# Editing a minibinder against an unannotated Actinomycetes protein

The target is an unannotated protein from an Actinomycetes bacterium, possibly just one domain of it.

Target sequence: MATPMVAGVAALMRGANPALGSTAIARILKATARRGGGWTSALGWGVVDARAAVDTARRVDLRAPSATFGTTPGDVRTPTVELSWRGTDRSPAPLVPSGLRTVELWRSVDGGRFALVERGRRGATVEVPRGTVRYVLRAVDRAGNRARLATKRALVLTRR

Starting binder: MSRKDRVQRALLALYAAKKPDAPDPSEEAVDKAYEALKPATTREEFDAKAKEALKSIGIDDEGLNQLDYLWSVYQ

Every structure and binding outcome described here was computed, and none was measured.

Trial 1. A17L caused a large predicted loss against the starting design, which served as the first reference. A17, in the binder's first helix, had packed against the target's I28 and V60, and the leucine variant could not be placed reliably on the target. Leucine suits such hydrophobic neighbours chemically, so the likely problem was a lack of room.

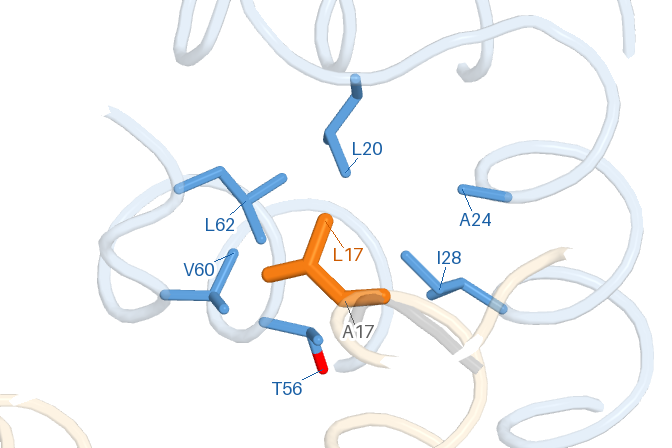
A17L laid onto the reference pose near target I28, T56 and V60, with the old side chain gray, the new one orange and target residues blue. Here and below, any dashes link polar atoms that lie close in one sampled model; the discussion ignores those that don't recur across predictions.

Trial 2. With A17M and K18R together, computed binding went down sharply, and again no dependable pose emerged. Binder K18 had rested on target V60 and hydrogen-bonded to the backbone of target D61 and A143. The two edits could not be separated, although methionine, flexible but far larger than alanine, may have crowded the same site as leucine.

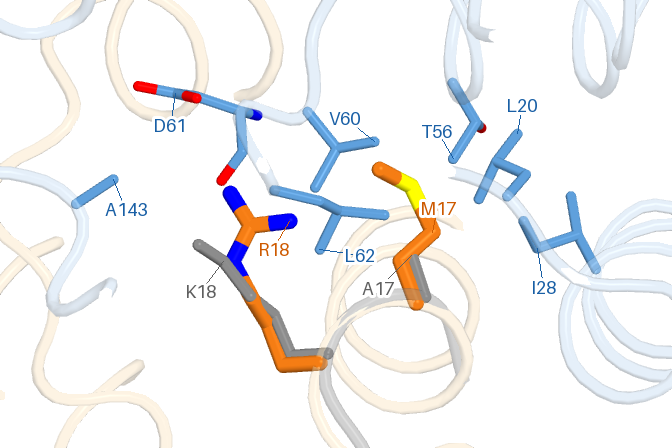
A17M and K18R laid onto the reference pose near target I28, V60, D61 and A143.

Trial 3. Q66Y was predicted to be harmful. In the binder's fourth helix, Q66 had packed on target V60 and hydrogen-bonded to the backbone of target D61, and tyrosine kept only the packing. Binder K18 lost its contacts with both residues while gaining a bond to target N145, and binder D60 lost a backbone bond to target R101. The bulky ring probably disturbed its neighbours.

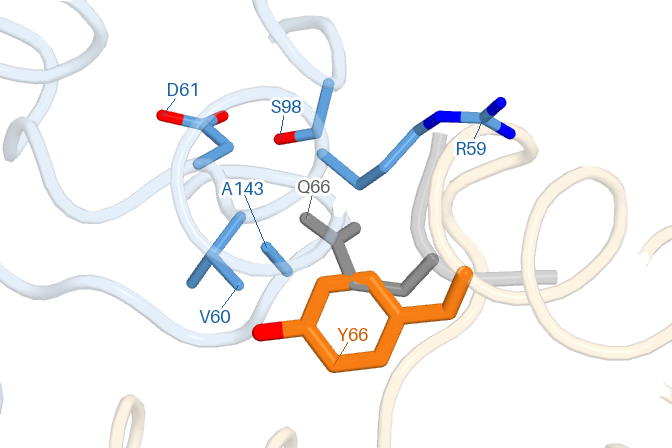
Q66Y with target R59, V60 and D61.

Trial 4. The A13I variant was expected to be a much weaker binder. A13, one helical turn from A17, had sat against target T56, whereas the isoleucine version had no trustworthy pose. This face of the first helix seemed to lie too close to the target for a branched side chain.

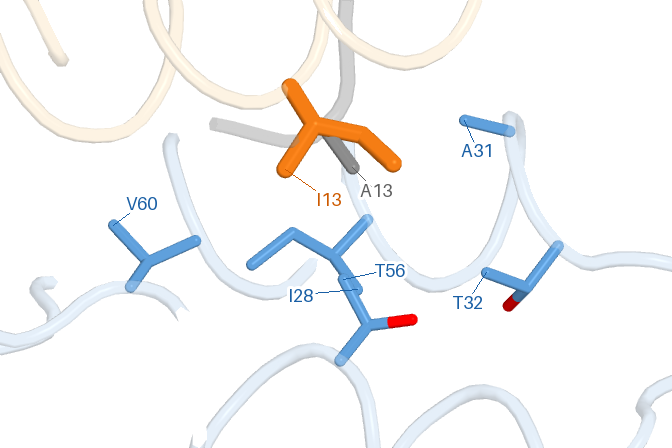
A13I with target I28, A31, T32 and T56.

Trial 5. D21E gave a predicted gain and became the reference. This binder residue, in the loop after the first helix, only brushed target T23 and R27 before and after the edit. Glutamate carries the same charge on a longer arm, but the contacts did not explain the improvement.

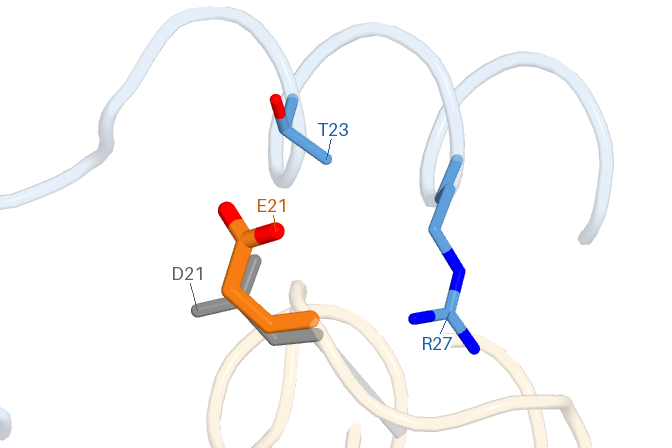
D21E with target T23 and R27.

Trial 6. E62D and N65R together raised computed binding, and both were carried forward. In the binder's loop before the fourth helix, the shorter D62 kept the salt bridges to target R101 and R142 and the bond between its backbone and that of R142, adding another hydrogen bond to R142. Binder N65 had contacted target R59 and V96. Arginine reached further, lying across target R59, D61, L95 and V96, bonding to S91 and keeping the bond to the V96 backbone. Binder L64 also gained contacts with target V96 and S98, while binder K18 lost its bond to target D61. The broader interface plausibly helped, though neither edit could be credited alone.

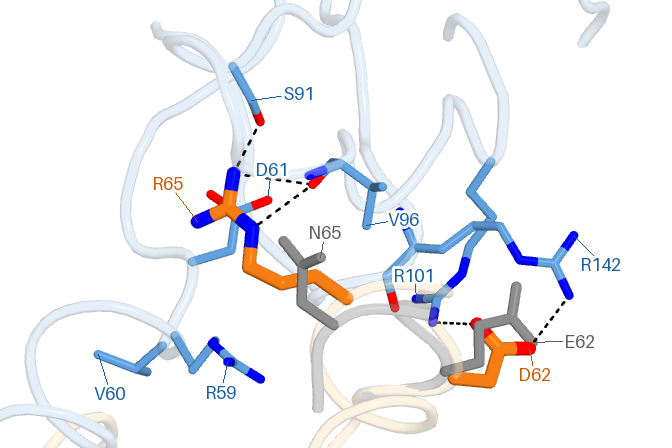
N65R and E62D with target R59, S91, V96, R101 and R142.

Trial 7. P20W scored far below the reference in the prediction. Tryptophan preserved what this binder loop proline had done, packing on target T23 and A24 and bonding to target R27 through its backbone. Further away, binder L64 lost its backbone bond to target S98 and binder R65 its packing on target V96, while binder Y69 gained a bond to target T56. The large ring may have shifted the binder, but these changes hardly accounted for so great a loss.

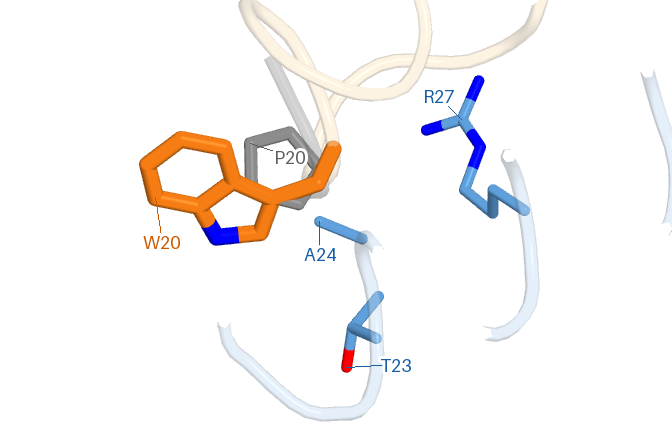
P20W with target T23, A24 and R27.

Trial 8. L64P was predicted to be harmless, with no clear gain, so the reference stayed. L64, at the start of the binder's fourth helix, had packed on target V96 and made a backbone bond with target S98. Proline has no backbone NH to donate and lost that bond, but it packed on both residues. Binder R65 traded its packing on target R59 and its bond to V96 for bonds to the backbone of target R58, R59 and V60. The exchanges apparently balanced.

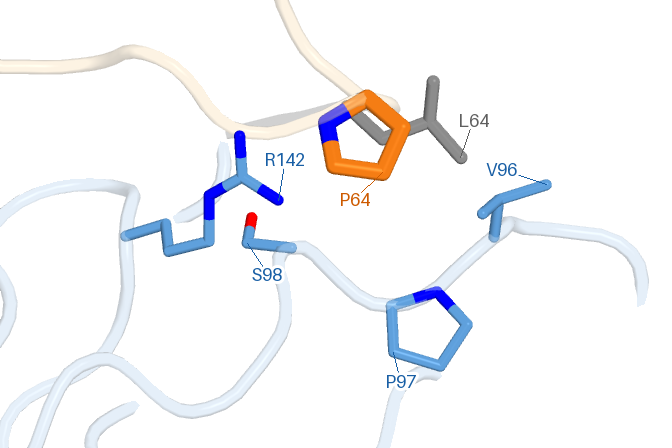
L64P with target V96, P97 and S98.

Trial 9. K19Y, L64P and Q66T were jointly predicted to be helpful, and all three entered the reference. Binder Y19 bonded to target R27 through its backbone, as lysine had. P64 again packed on target V96 and S98, and binder R65 again turned to the backbone of target R58 and R59. Binder Q66 had by now only grazed the target, and threonine made no lasting contact. Since L64P alone had been neutral, the gain probably involved the other edits or the combination. Removing a positive charge near target R27 might have helped, but the contacts gave no clear answer.

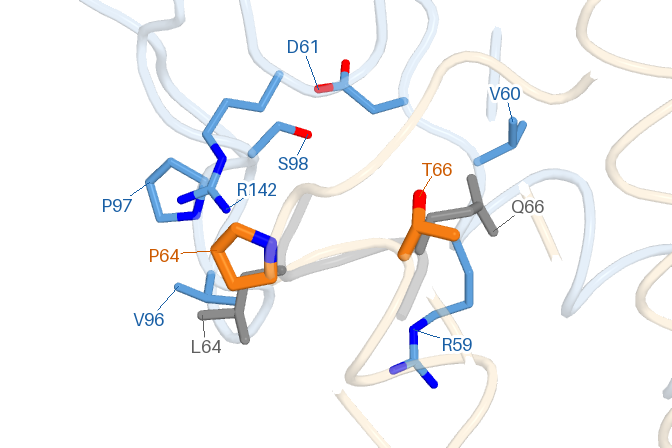
L64P and Q66T with target R59, V60, V96 and S98.

Trial 10. After D62Q, computed binding fell steeply. Binder D62 had formed salt bridges with target R101 and R142, along with backbone-mediated bonds to R142, and the glutamine variant had no reliable pose. Glutamine closely resembles the glutamate that once worked here but is uncharged, which suggested that the negative charge mattered.

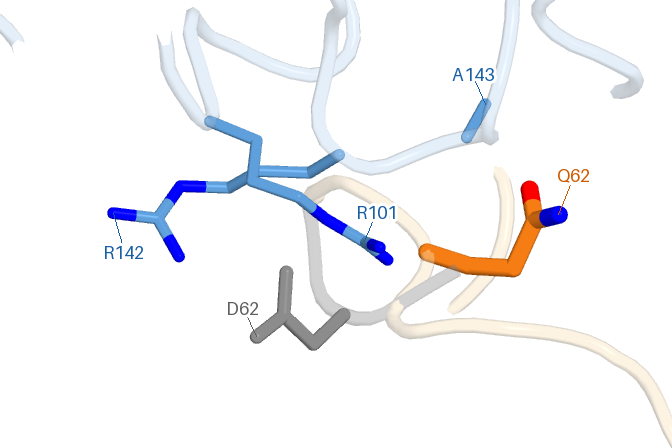
D62Q with target R101, R142 and A143.

Trial 11. Combining D62L with Y69N brought a large predicted loss. Leucine at binder position 62 gave up both salt bridges and barely reached target A143. In the fourth helix, N69 still packed on target R59 but lacked the tyrosine's hydrogen bond to target T56. Binder K18 and P64 also lost their packing on target V60 and V96, respectively. The missing acid was a likely cause, though Y69N may have contributed.

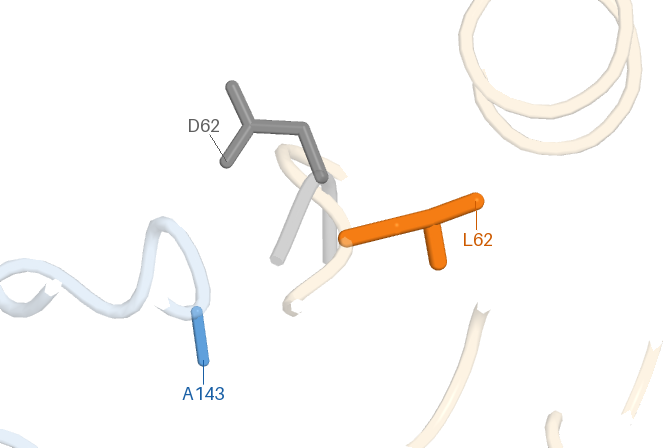
D62L with target A143, the previous binder laid onto the new pose.

Trial 12. A variant carrying E21Q, D60Y and D62I was expected to bind far more weakly, and its position on the target was uncertain. It lacked three binder acids: E21, which had skimmed target T23 and R27; D60, which had paired with target R101; and D62, which had paired with R101 and R142. Little negative charge was left to meet that arginine pair, a plausible cause, but the edits' separate effects were unresolved.

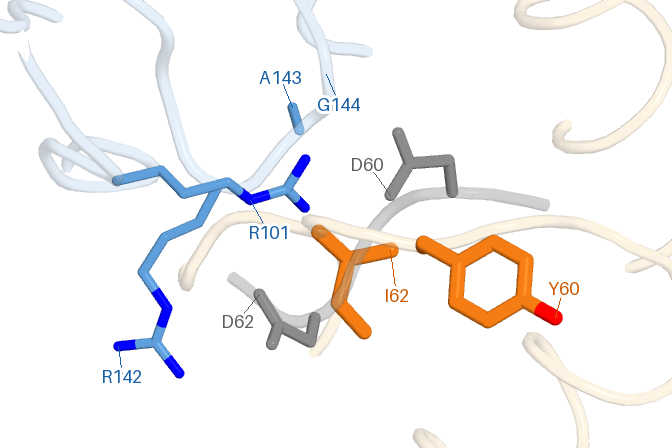
D62I and D60Y laid onto the reference pose near target R101, R142 and A143.

Trial 13. L12A left computed binding about the same and was not kept. L12, in the binder's first helix, had scarcely touched target A31, and the alanine packed on target W39 instead. The leucine side chain evidently contributed little to the interface.

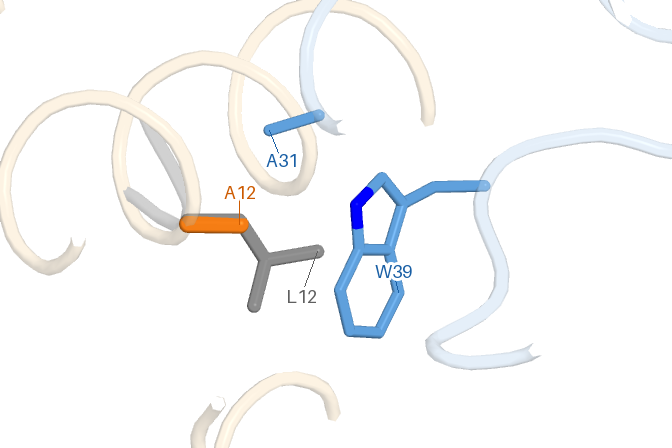
L12A with target A31 and W39.

Trial 14. K18R with D62R scored below the reference in the prediction. Binder R18 lost the packing on target V60, kept the bond to the target A143 backbone and added bonds to target D61 and N145. Binder R62 retained the backbone bond with target R142 and packed on both arginines, but it formed no salt bridges and put a positive charge beside R101. Binder R9, P64 and R65 each lost a contact, while Y69 gained packing. Charge repulsion probably hurt. Yet the loss was smaller than with neutral residues at 62, perhaps because of arginine's packing or the new R18 bonds.

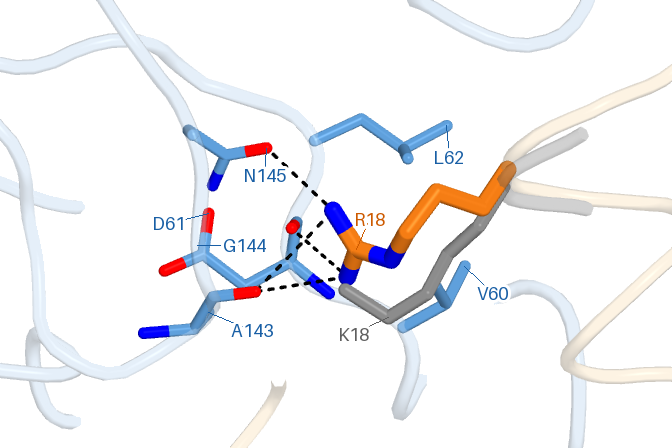
K18R with target V60, D61, A143 and N145.

Trial 15. D62I was predicted to be very harmful. With isoleucine replacing the binder aspartate that had bridged target R101 and R142, no convincing pose was found. This edit was therefore enough to produce a loss like that in trial 12, presumably because a branched hydrocarbon can neither pair with arginine nor accept its hydrogen bonds.

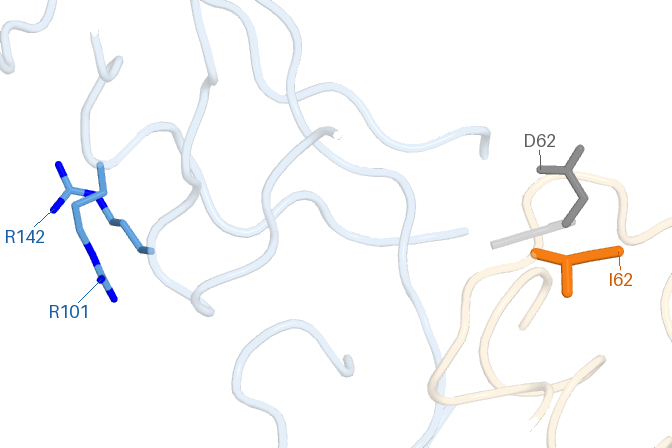
D62I with target R101 and R142.

Trial 16. D61E lowered computed binding. This binder loop residue packed on target A143 as either aspartate or glutamate, but binder R65 lost its packing on target S91 and S98. The longer side chain may have altered how the loop led into the fourth helix. Keeping the charge was not sufficient here.

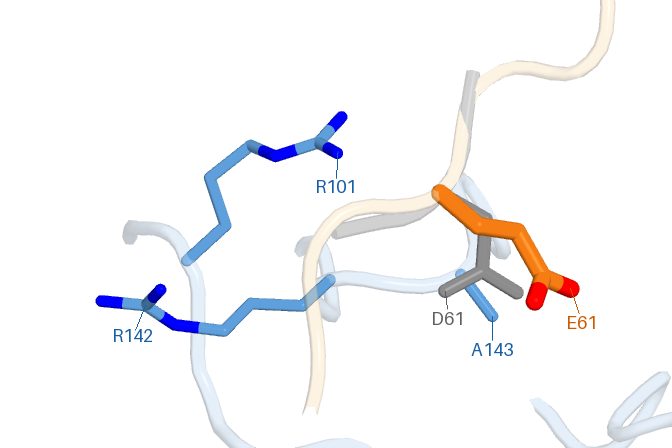
D61E with target R101, R142 and A143.

Trial 17. P20S and Y69F together made no clear difference to predicted binding, and neither was adopted. Binder S20 kept the proline's packing on target T23 and A24 and its backbone bond to R27. Binder F69 lost the hydrogen bond to target T56 but packed on T56 and R59. Unless the edits offset each other, neither the proline ring nor the tyrosine hydroxyl was essential.

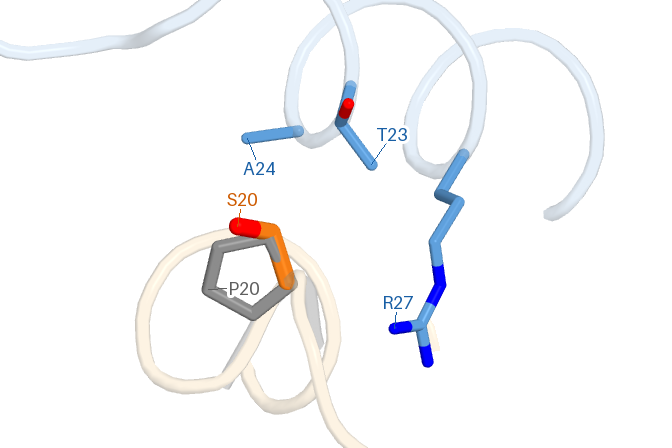
P20S with target T23, A24 and R27.

Trial 18. L12M with A17E produced a large predicted loss and no dependable pose. Binder L12 had only grazed target A31, whereas binder A17 had fitted against target I28 and V60. A larger, charged residue at that hydrophobic site seemed the likelier cause, although the methionine was not tested alone.

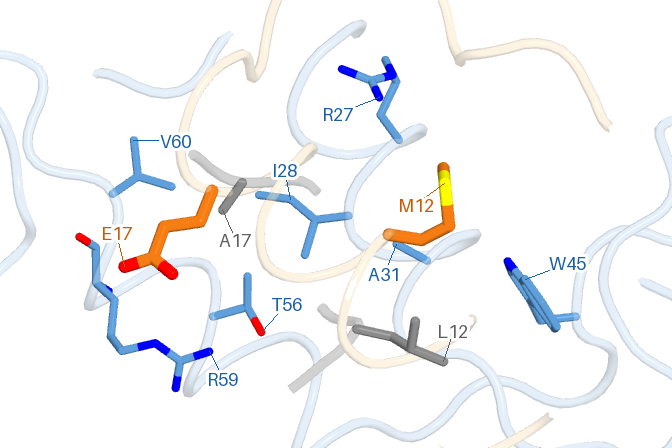
A17E and L12M laid onto the reference pose near target I28, A31, T56 and V60.

The best design overall was the reference established in trial 9, carrying K19Y, D21E, E62D, L64P, N65R and Q66T. It was expected to be a much stronger binder than the starting design, and its interface was predicted with confidence.

Final binder: MSRKDRVQRALLALYAAKYPEAPDPSEEAVDKAYEALKPATTREEFDAKAKEALKSIGIDDDGPRTLDYLWSVYQ

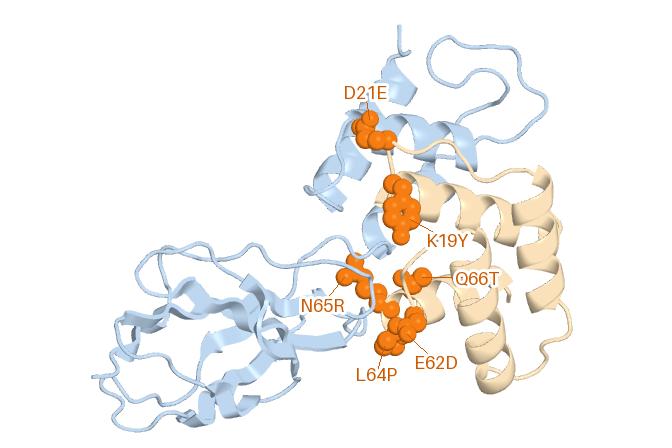
The whole final complex, with the target pale blue, the binder pale orange and the side chains that differ from the start as orange spheres.

For this target, the predictions favored an acid at binder position 62, facing target R101 and R142, with binder D60 also pairing with R101 and aspartate preferred over glutamate at binder 61. They favored alanine at binder 13 and 17, where the first helix met target T56, I28 and V60. Binder R9 and D24 supplied salt bridges to target D49 and R27, though neither was varied, and the binder backbone at 19, 20 and 22 also held R27. Glutamate was preferred to aspartate at binder 21.

In the fourth helix, the best-ranked design had a long arginine at 65, reaching the target backbone at R58 to V60 and the loop from S91 to S98. Leucine or proline served at binder 64 against target V96, and an aromatic ring at binder 69 lay against target T56 and R59. The predictions argued against larger side chains at binder 13 and 17, tryptophan at 20, tyrosine at 66, and a neutral or positive residue at 62.